# Shaping a minibinder against the MBD domain of eggless

The starting design is a 94-residue minibinder that lays its second helix against the MBD domain of eggless, a histone-lysine N-methyltransferase from Drosophila melanogaster. Nothing here is measured: all structures and effects on binding are computed predictions.

Target sequence: LDSYSPLAKPLLSGWERLVMRQKTKKSVVYKGPCGKSLRSLAEVHRYLRATENVLNVDNFDFTPDLK

Starting design: SLSEEEREARRRIMEKYGPEINRVRDAYIRKLEKSPKKISEAERMRIMLDLMVDVMDEIERKHGRELSAEDAQLVEAIIRRQLFAFLRKRGLLQ

A model of the two together, with the target as the first chain:
């Protein structure tokens, strides 16, 4: 099967995944092509519904692990 | 188990937003009561996300302001607990 995972789709579509570090804590933020910052699966779901997007929540991962 | 501080914070959320939370949750429960088949973990996640978004939209529409991240986290925790308890009671967990 091809090497594209569901998590690669937003990045190929112009989304940016940022791992933010504050003291001892890491968190994940996704920035969409429009500049919107999304900080949880609920926010992603809300955005995707509002824009009738072809992406879905399976394409996003808010765990700080890079793999 | 929840600390006393966490229980109090959730109580305050229900005092503020209980009508909106209950209204939206009840609509979901009514639909789920009509579906006799068990709900997979993936389906529960999707239902939970839809419910949370609808609750956030209802709260923000009724109160004319955005929920803070802290309040949104508490709302989500409350809703997750309520949904899981309902599904367990009805034997819908897969």
């Amino acid at each position: 099967l091809d090497s594209y995972s569901p998590l690669a789709k937003p990045l190929l579509s112009g989304w940016e995944r940022l791992v933010m570090r504050q003291k001892t804590k890491k968190s994940v933020v996704y920035k969409g092509p429009c500049g919107k910052s999304l900080r949880s699966l609920a926010e992603v779901h809300r955005y995707l519904r509002a824009t009738e997007n072809v992406l879905n929540v399976d394409n996003f991962d808010f765990t700080p692990d890079l793999k | 188990s929840l600390s006393e501080e966490e229980r109090e914070a959730r109580r305050r959320i229900m005092e503020k937003y209980g009508p909106e939370i209950n209204r939206v949750r009840d609509a979901y429960i009514r639909k789920l009561e009509k579906s006799p088949k068990k709900i997979s973990e993936a389906e529960r996640m999707r239902i939970m996300l839809d419910l949370m978004v609808d609750v956030m939209d209802e709260i923000e529409r009724k109160h004319g302001r955005e929920l803070s991240a802290e309040d949104a986290q508490l709302v989500e925790a409350i809703i997750r607990r309520q949904l899981f308890a309902f599904l367990r009671k009805r034997g819908l967990l897969q």

The binder's Leu49 nestles among target Leu41, Ala42, His45 and Val57, while its Val53 and Met56 rest on the target's helix. Alongside them, binder Asp50 and Asp54 form salt bridges with target Arg49, and binder Asp57 and Glu60 with target Arg46.

## The middle of the second helix

Do D50E, M52F and M56I make the binder stickier? Binder Asp50 holds target His45 and Arg49, Met52 grazes target Ala42, and Met56 leans on target Arg46. No, it is predicted to be far less sticky. No reliable bound arrangement emerges, and the loss cannot be assigned to one substitution.

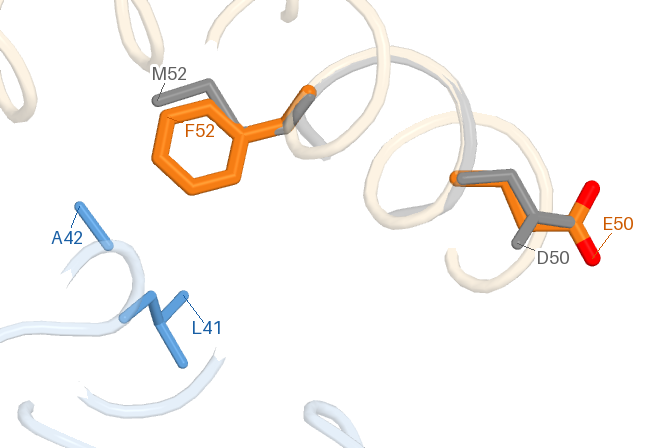
D50E and M52F near target Leu41 and Ala42, with the old binder laid onto the new pose, old side chains gray, new ones orange and target residues blue. Here and below, any dashes link polar atoms that lie close in one sampled model; the text follows the consensus of the predictions, so the two can differ.

What is the likely effect of L49H and D54W, which replace the binder's nestled leucine and a partner of target Arg49? Likely a large loss in binding, with no dependable pose. Putting a polar ring in a greasy patch and removing a salt bridge could both contribute.

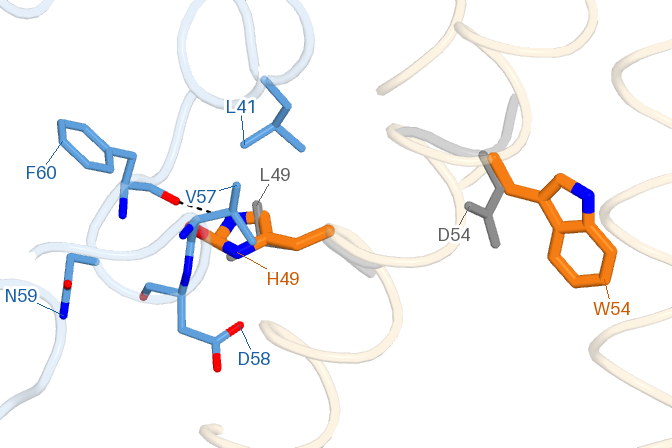
L49H and D54W with target Leu41, Val57, Asp58, Asn59 and Phe60, the old binder overlaid on the new pose.

With D50G and D54W, replacing both aspartates that pair with target Arg49, does the binder become less sticky? Yes, far less sticky in the prediction, and its placement is uncertain. Lost charge pairing is a plausible cause, and glycine may also loosen the helix.

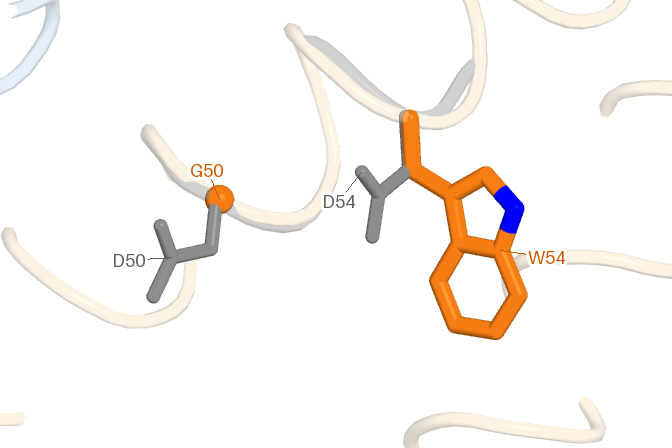
D50G and D54W, with the old binder overlaid on the new pose.

## The hydrophobic patch and its borders

Relative to the starting design, is the R46Y and A69S variant tighter or looser? Binder Arg46 only brushes target Asn56 and Val57, and Ala69, on the binder's third helix, has no steady contact. Tighter, the model predicts, and both substitutions are carried forward. Binder Tyr46 rests against target Val57 and hydrogen-bonds to target Asp58, while Ser69 just reaches target Glu43. The tyrosine's ring and hydroxyl seem suited to this mixed surface, though neither substitution is tested alone.

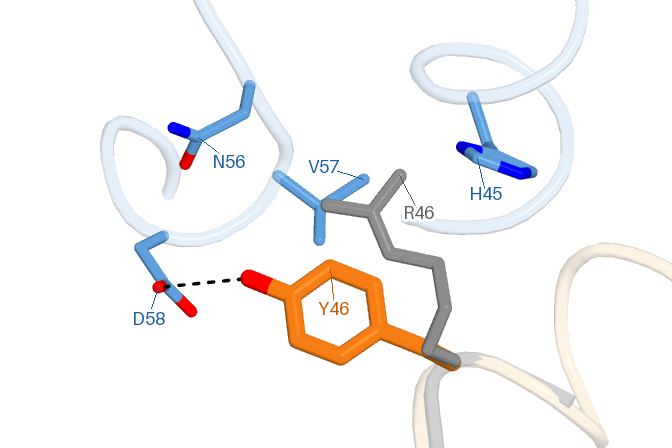
R46Y with target His45, Asn56, Val57 and Asp58.

Does M56I, changing the methionine that now covers target Ala42 and Arg46, make the design bind better? No, it is predicted to bind worse. Isoleucine only skims target Arg46, perhaps because its short, branched side chain lacks the reach. Binder Glu76 gains contacts with target Ser40 and Ala42 but also nears the like charge of target Glu43.

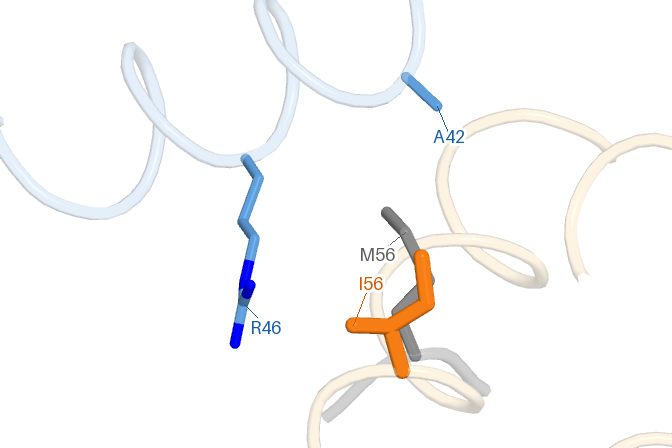
M56I with target Ala42 and Arg46.

Does D50T make the binder stickier, given that the aspartate hydrogen-bonds to target His45 and pairs with target Arg49? No, it is modelled as less sticky. Threonine keeps the hydrogen bond but loses the salt bridge, suggesting that the charge matters. Binder Tyr46 also leaves target Val57 and Asp58 for target His45.

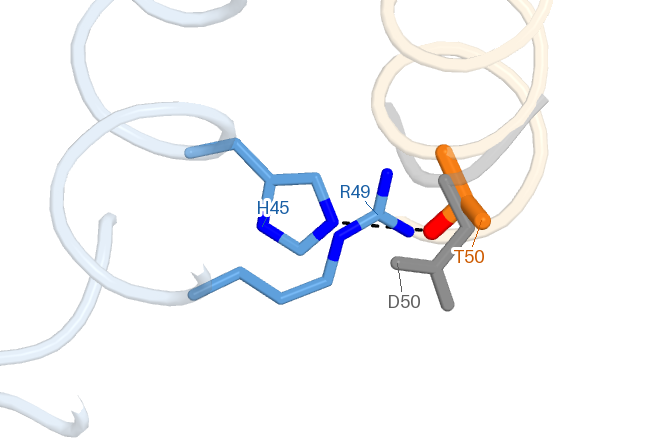
D50T with target His45 and Arg49.

What is the likely effect of L49M and E60W, changing the leucine in the hydrophobic patch and a glutamate paired with target Arg46? Likely a large loss, and the binder finds no convincing seat. Methionine may fit the patch less snugly, and tryptophan cannot replace the salt bridge.

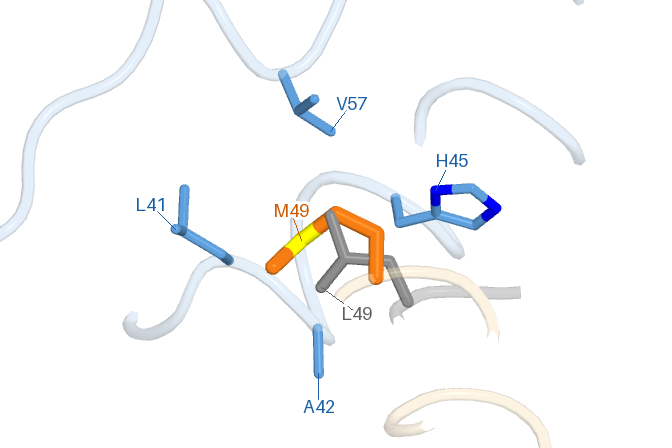
L49M with target Leu41, Ala42, His45 and Val57.

With M45H, at a second-helix methionine that grazes target Val57 and Asp58, does the binder become less sticky? No, predicted binding is about equal, and the methionine stays. The histidine lightly touches target Leu41 and Val57, while binder Leu49 and Met52 slip off target Ala42. The position appears peripheral.

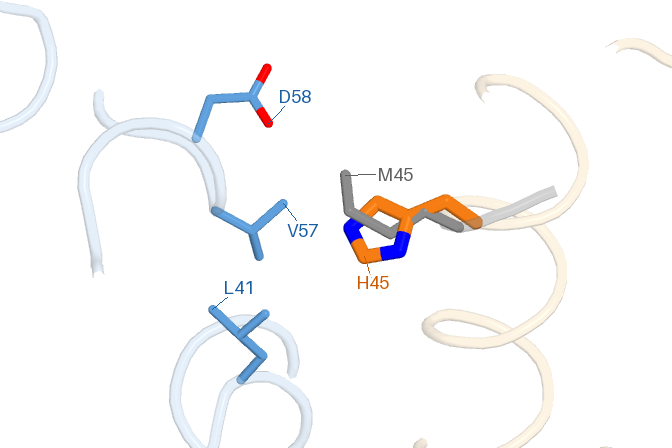
M45H with target Leu41, Val57 and Asp58.

Against the best design so far, is the V53G and M56I variant tighter or looser? Binder Val53 lies against target His45, Arg46 and Arg49, and Met56 against target Ala42 and Arg46. Far looser, by prediction. Glycine scarcely reaches the two arginines, isoleucine keeps only target Arg46, and binder Leu49 and Met52 lose some packing. New contacts from binder Asp57 and Glu76 apparently cannot make up for this thinner surface.

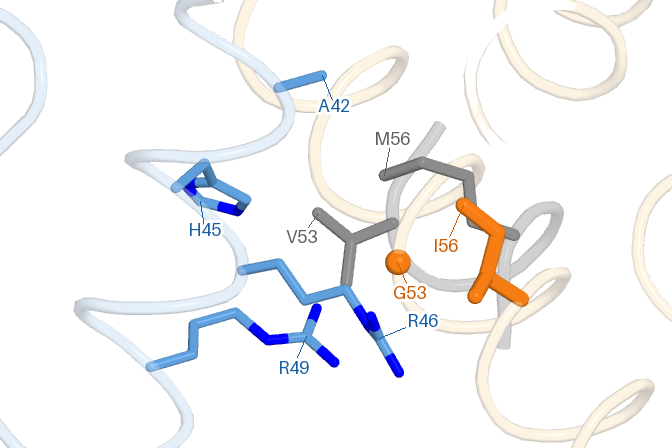
V53G and M56I with target Ala42, His45, Arg46 and Arg49.

Do Y46L and E60G improve binding? The tyrosine engages target Val57 and Asp58, and the glutamate pairs with target Arg46. No, computed binding is far worse, with no trustworthy pose. Removing polar links at both ends of the interface may be responsible.

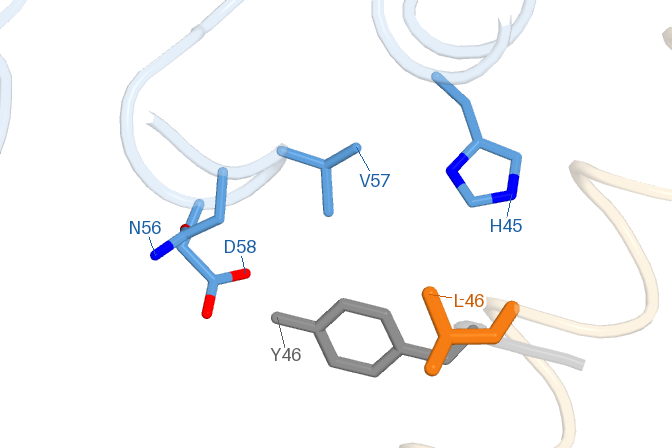
Y46L with target His45, Asn56, Val57 and Asp58.

Does L49N, at the leucine surrounded by target Leu41, Ala42, His45 and Val57, make the binder stickier? No, it is predicted to be far less sticky and cannot be placed with confidence. This round isolates the position: asparagine is close to leucine in size but polar, so the patch probably needs a hydrophobic partner.

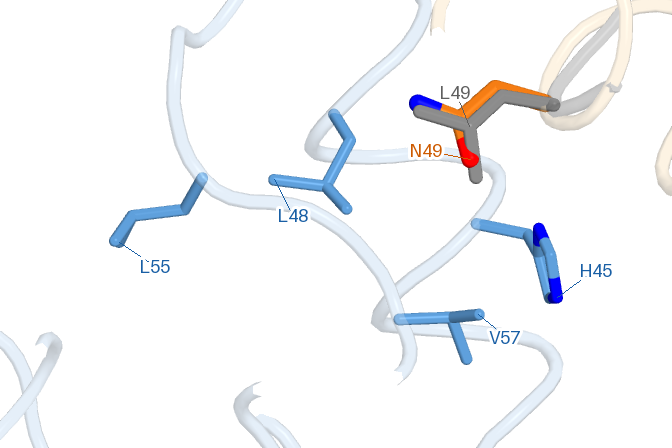
L49N with target His45, Leu48, Leu55 and Val57, the old binder overlaid on the new pose.

What is the likely effect of M56F, at the methionine over target Ala42 and Arg46? Likely a gain in binding, and it joins the best design so far. Phenylalanine keeps both contacts, and its broad, rigid ring may cover them better. Binder Glu76 gains a hydrogen bond to target Ser40 and contact with target Ala42, but it does so with M56I too, so that alone is unlikely to explain the gain.

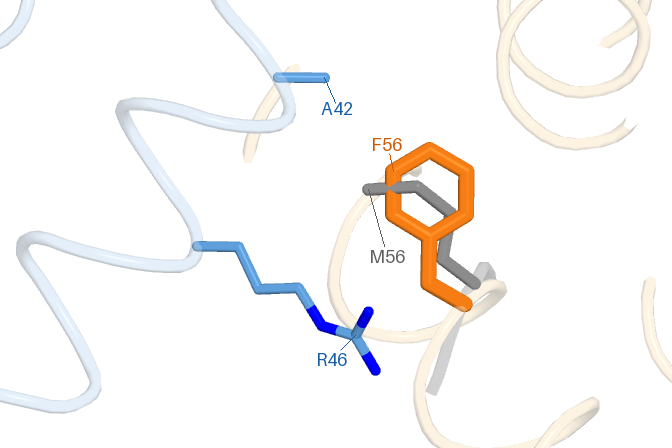
M56F with target Ala42 and Arg46.

## The contact face and its supporting scaffold

With A42S and M48Q in the second helix and R81A in the third, all at positions without steady target contact, does the binder become less sticky? Yes, it is modelled as less sticky. The new residues also stay clear of the target, yet binder Phe56 and Glu76 lose target Ala42, and Glu76 loses its hydrogen bond, although binder Asp50 adds packing against target His45. A shift in the helices is one possible explanation.

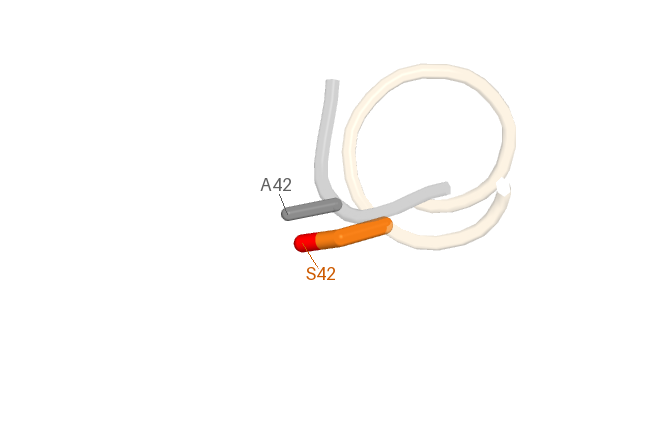
A42S in the binder, with no target residue close enough to draw.

Is the I39V, K62R and K89M variant tighter or looser than the best design so far? These binder positions lie in a loop, the second helix and the third helix, none steadily touching the target. Far looser in the prediction, with no reliable pose. The contacts do not explain this result.

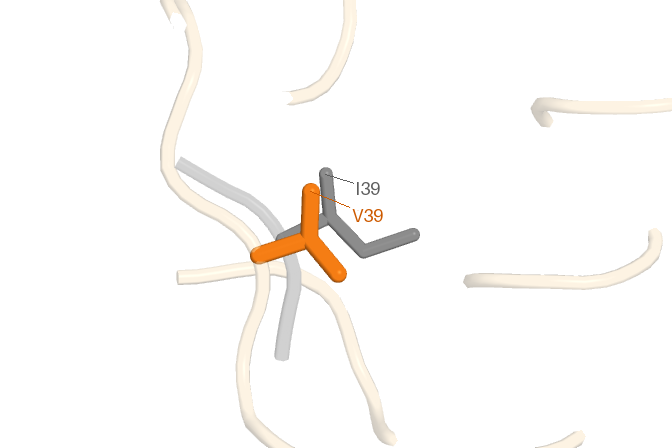
I39V in the binder, with no target residue close enough to draw.

Do L49Q and F56S make the design bind better? The leucine fills the hydrophobic patch, and the phenylalanine covers target Ala42 and Arg46. No, it is expected to bind far worse, and its docking becomes uncertain. Two polar replacements probably strip away much of the nonpolar contact.

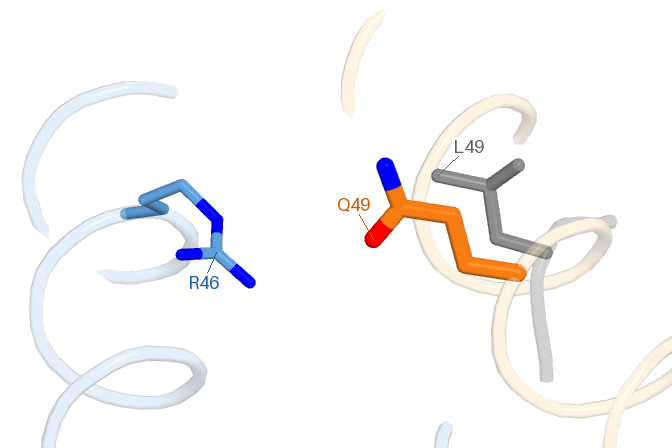
L49Q with target Arg46, the old binder overlaid on the new pose.

Do V53A, V55A and F84E make the binder stickier? Its Val53 meets target His45, Arg46 and Arg49, while its Val55 and third-helix Phe84 make no steady contact. Yes, slightly stickier by prediction, and all three are kept. Binder Ala53 retains only target Arg46, but Asp50 settles against target His45 and Asp57 adds a salt bridge to target Arg49. Alanine may give its neighbours room while supporting the helix better than glycine, though no substitution can be credited alone.

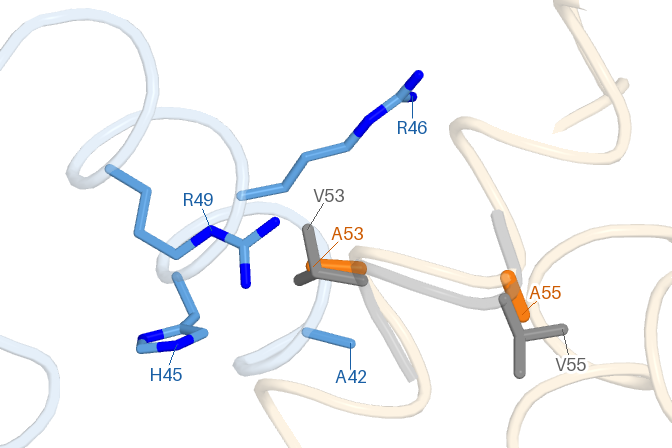
V53A and V55A with target Ala42, His45, Arg46 and Arg49.

What is the likely effect of S69E, at the third-helix serine that brushes target Arg39 and Glu43? Probably a loss in predicted binding, though this is uncertain, and serine stays. The glutamate lies against target Arg39 and forms a salt bridge with it. That contact does not explain a loss, although repulsion from target Glu43 might offset it.

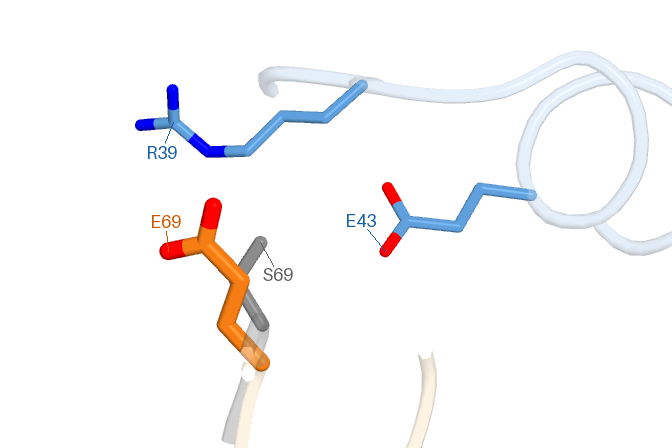
S69E with target Arg39 and Glu43.

## The whole interface

The best design overall carries R46Y, V53A, V55A, M56F, A69S and F84E. It is predicted to bind far better than the start, with moderate confidence in the modelled interface.

Final design: SLSEEEREARRRIMEKYGPEINRVRDAYIRKLEKSPKKISEAERMYIMLDLMADAFDEIERKHGRELSSEDAQLVEAIIRRQLEAFLRKRGLLQ

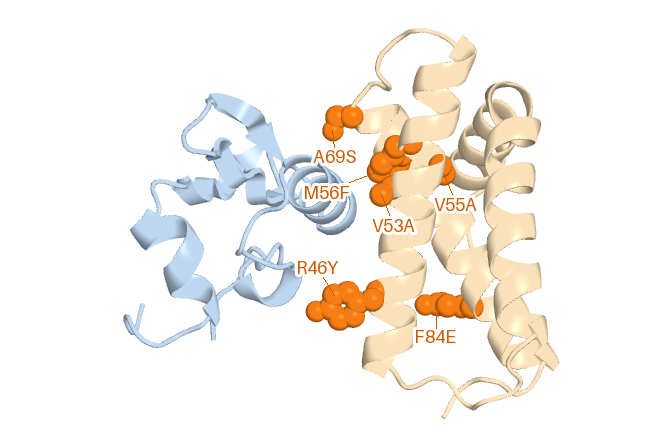
The final complex, with the target pale blue, the binder pale orange and side chains that differ from the start as orange spheres.

The predictions favor a binder helix with a hydrophobic stripe bordered by acids. Leucine at binder position 49 fills the patch of target Leu41, Ala42, His45 and Val57. Phenylalanine at 56 covers target Ala42 and Arg46, faring better than methionine, which in turn beats isoleucine. Tyrosine at binder position 46 and alanine at 53 also fit, though each arrives with other substitutions. Binder Asp50, Asp54, Asp57 and Glu60 match the positive charges of target Arg46 and Arg49, with Asp50 also hydrogen-bonding to target His45.

The predictions disfavor polar residues at binder position 49, as well as variants that remove those acids or put glycine in the contact helix. They also suggest caution elsewhere: substitutions away from the target can cost a great deal, and an added salt bridge need not bring a gain.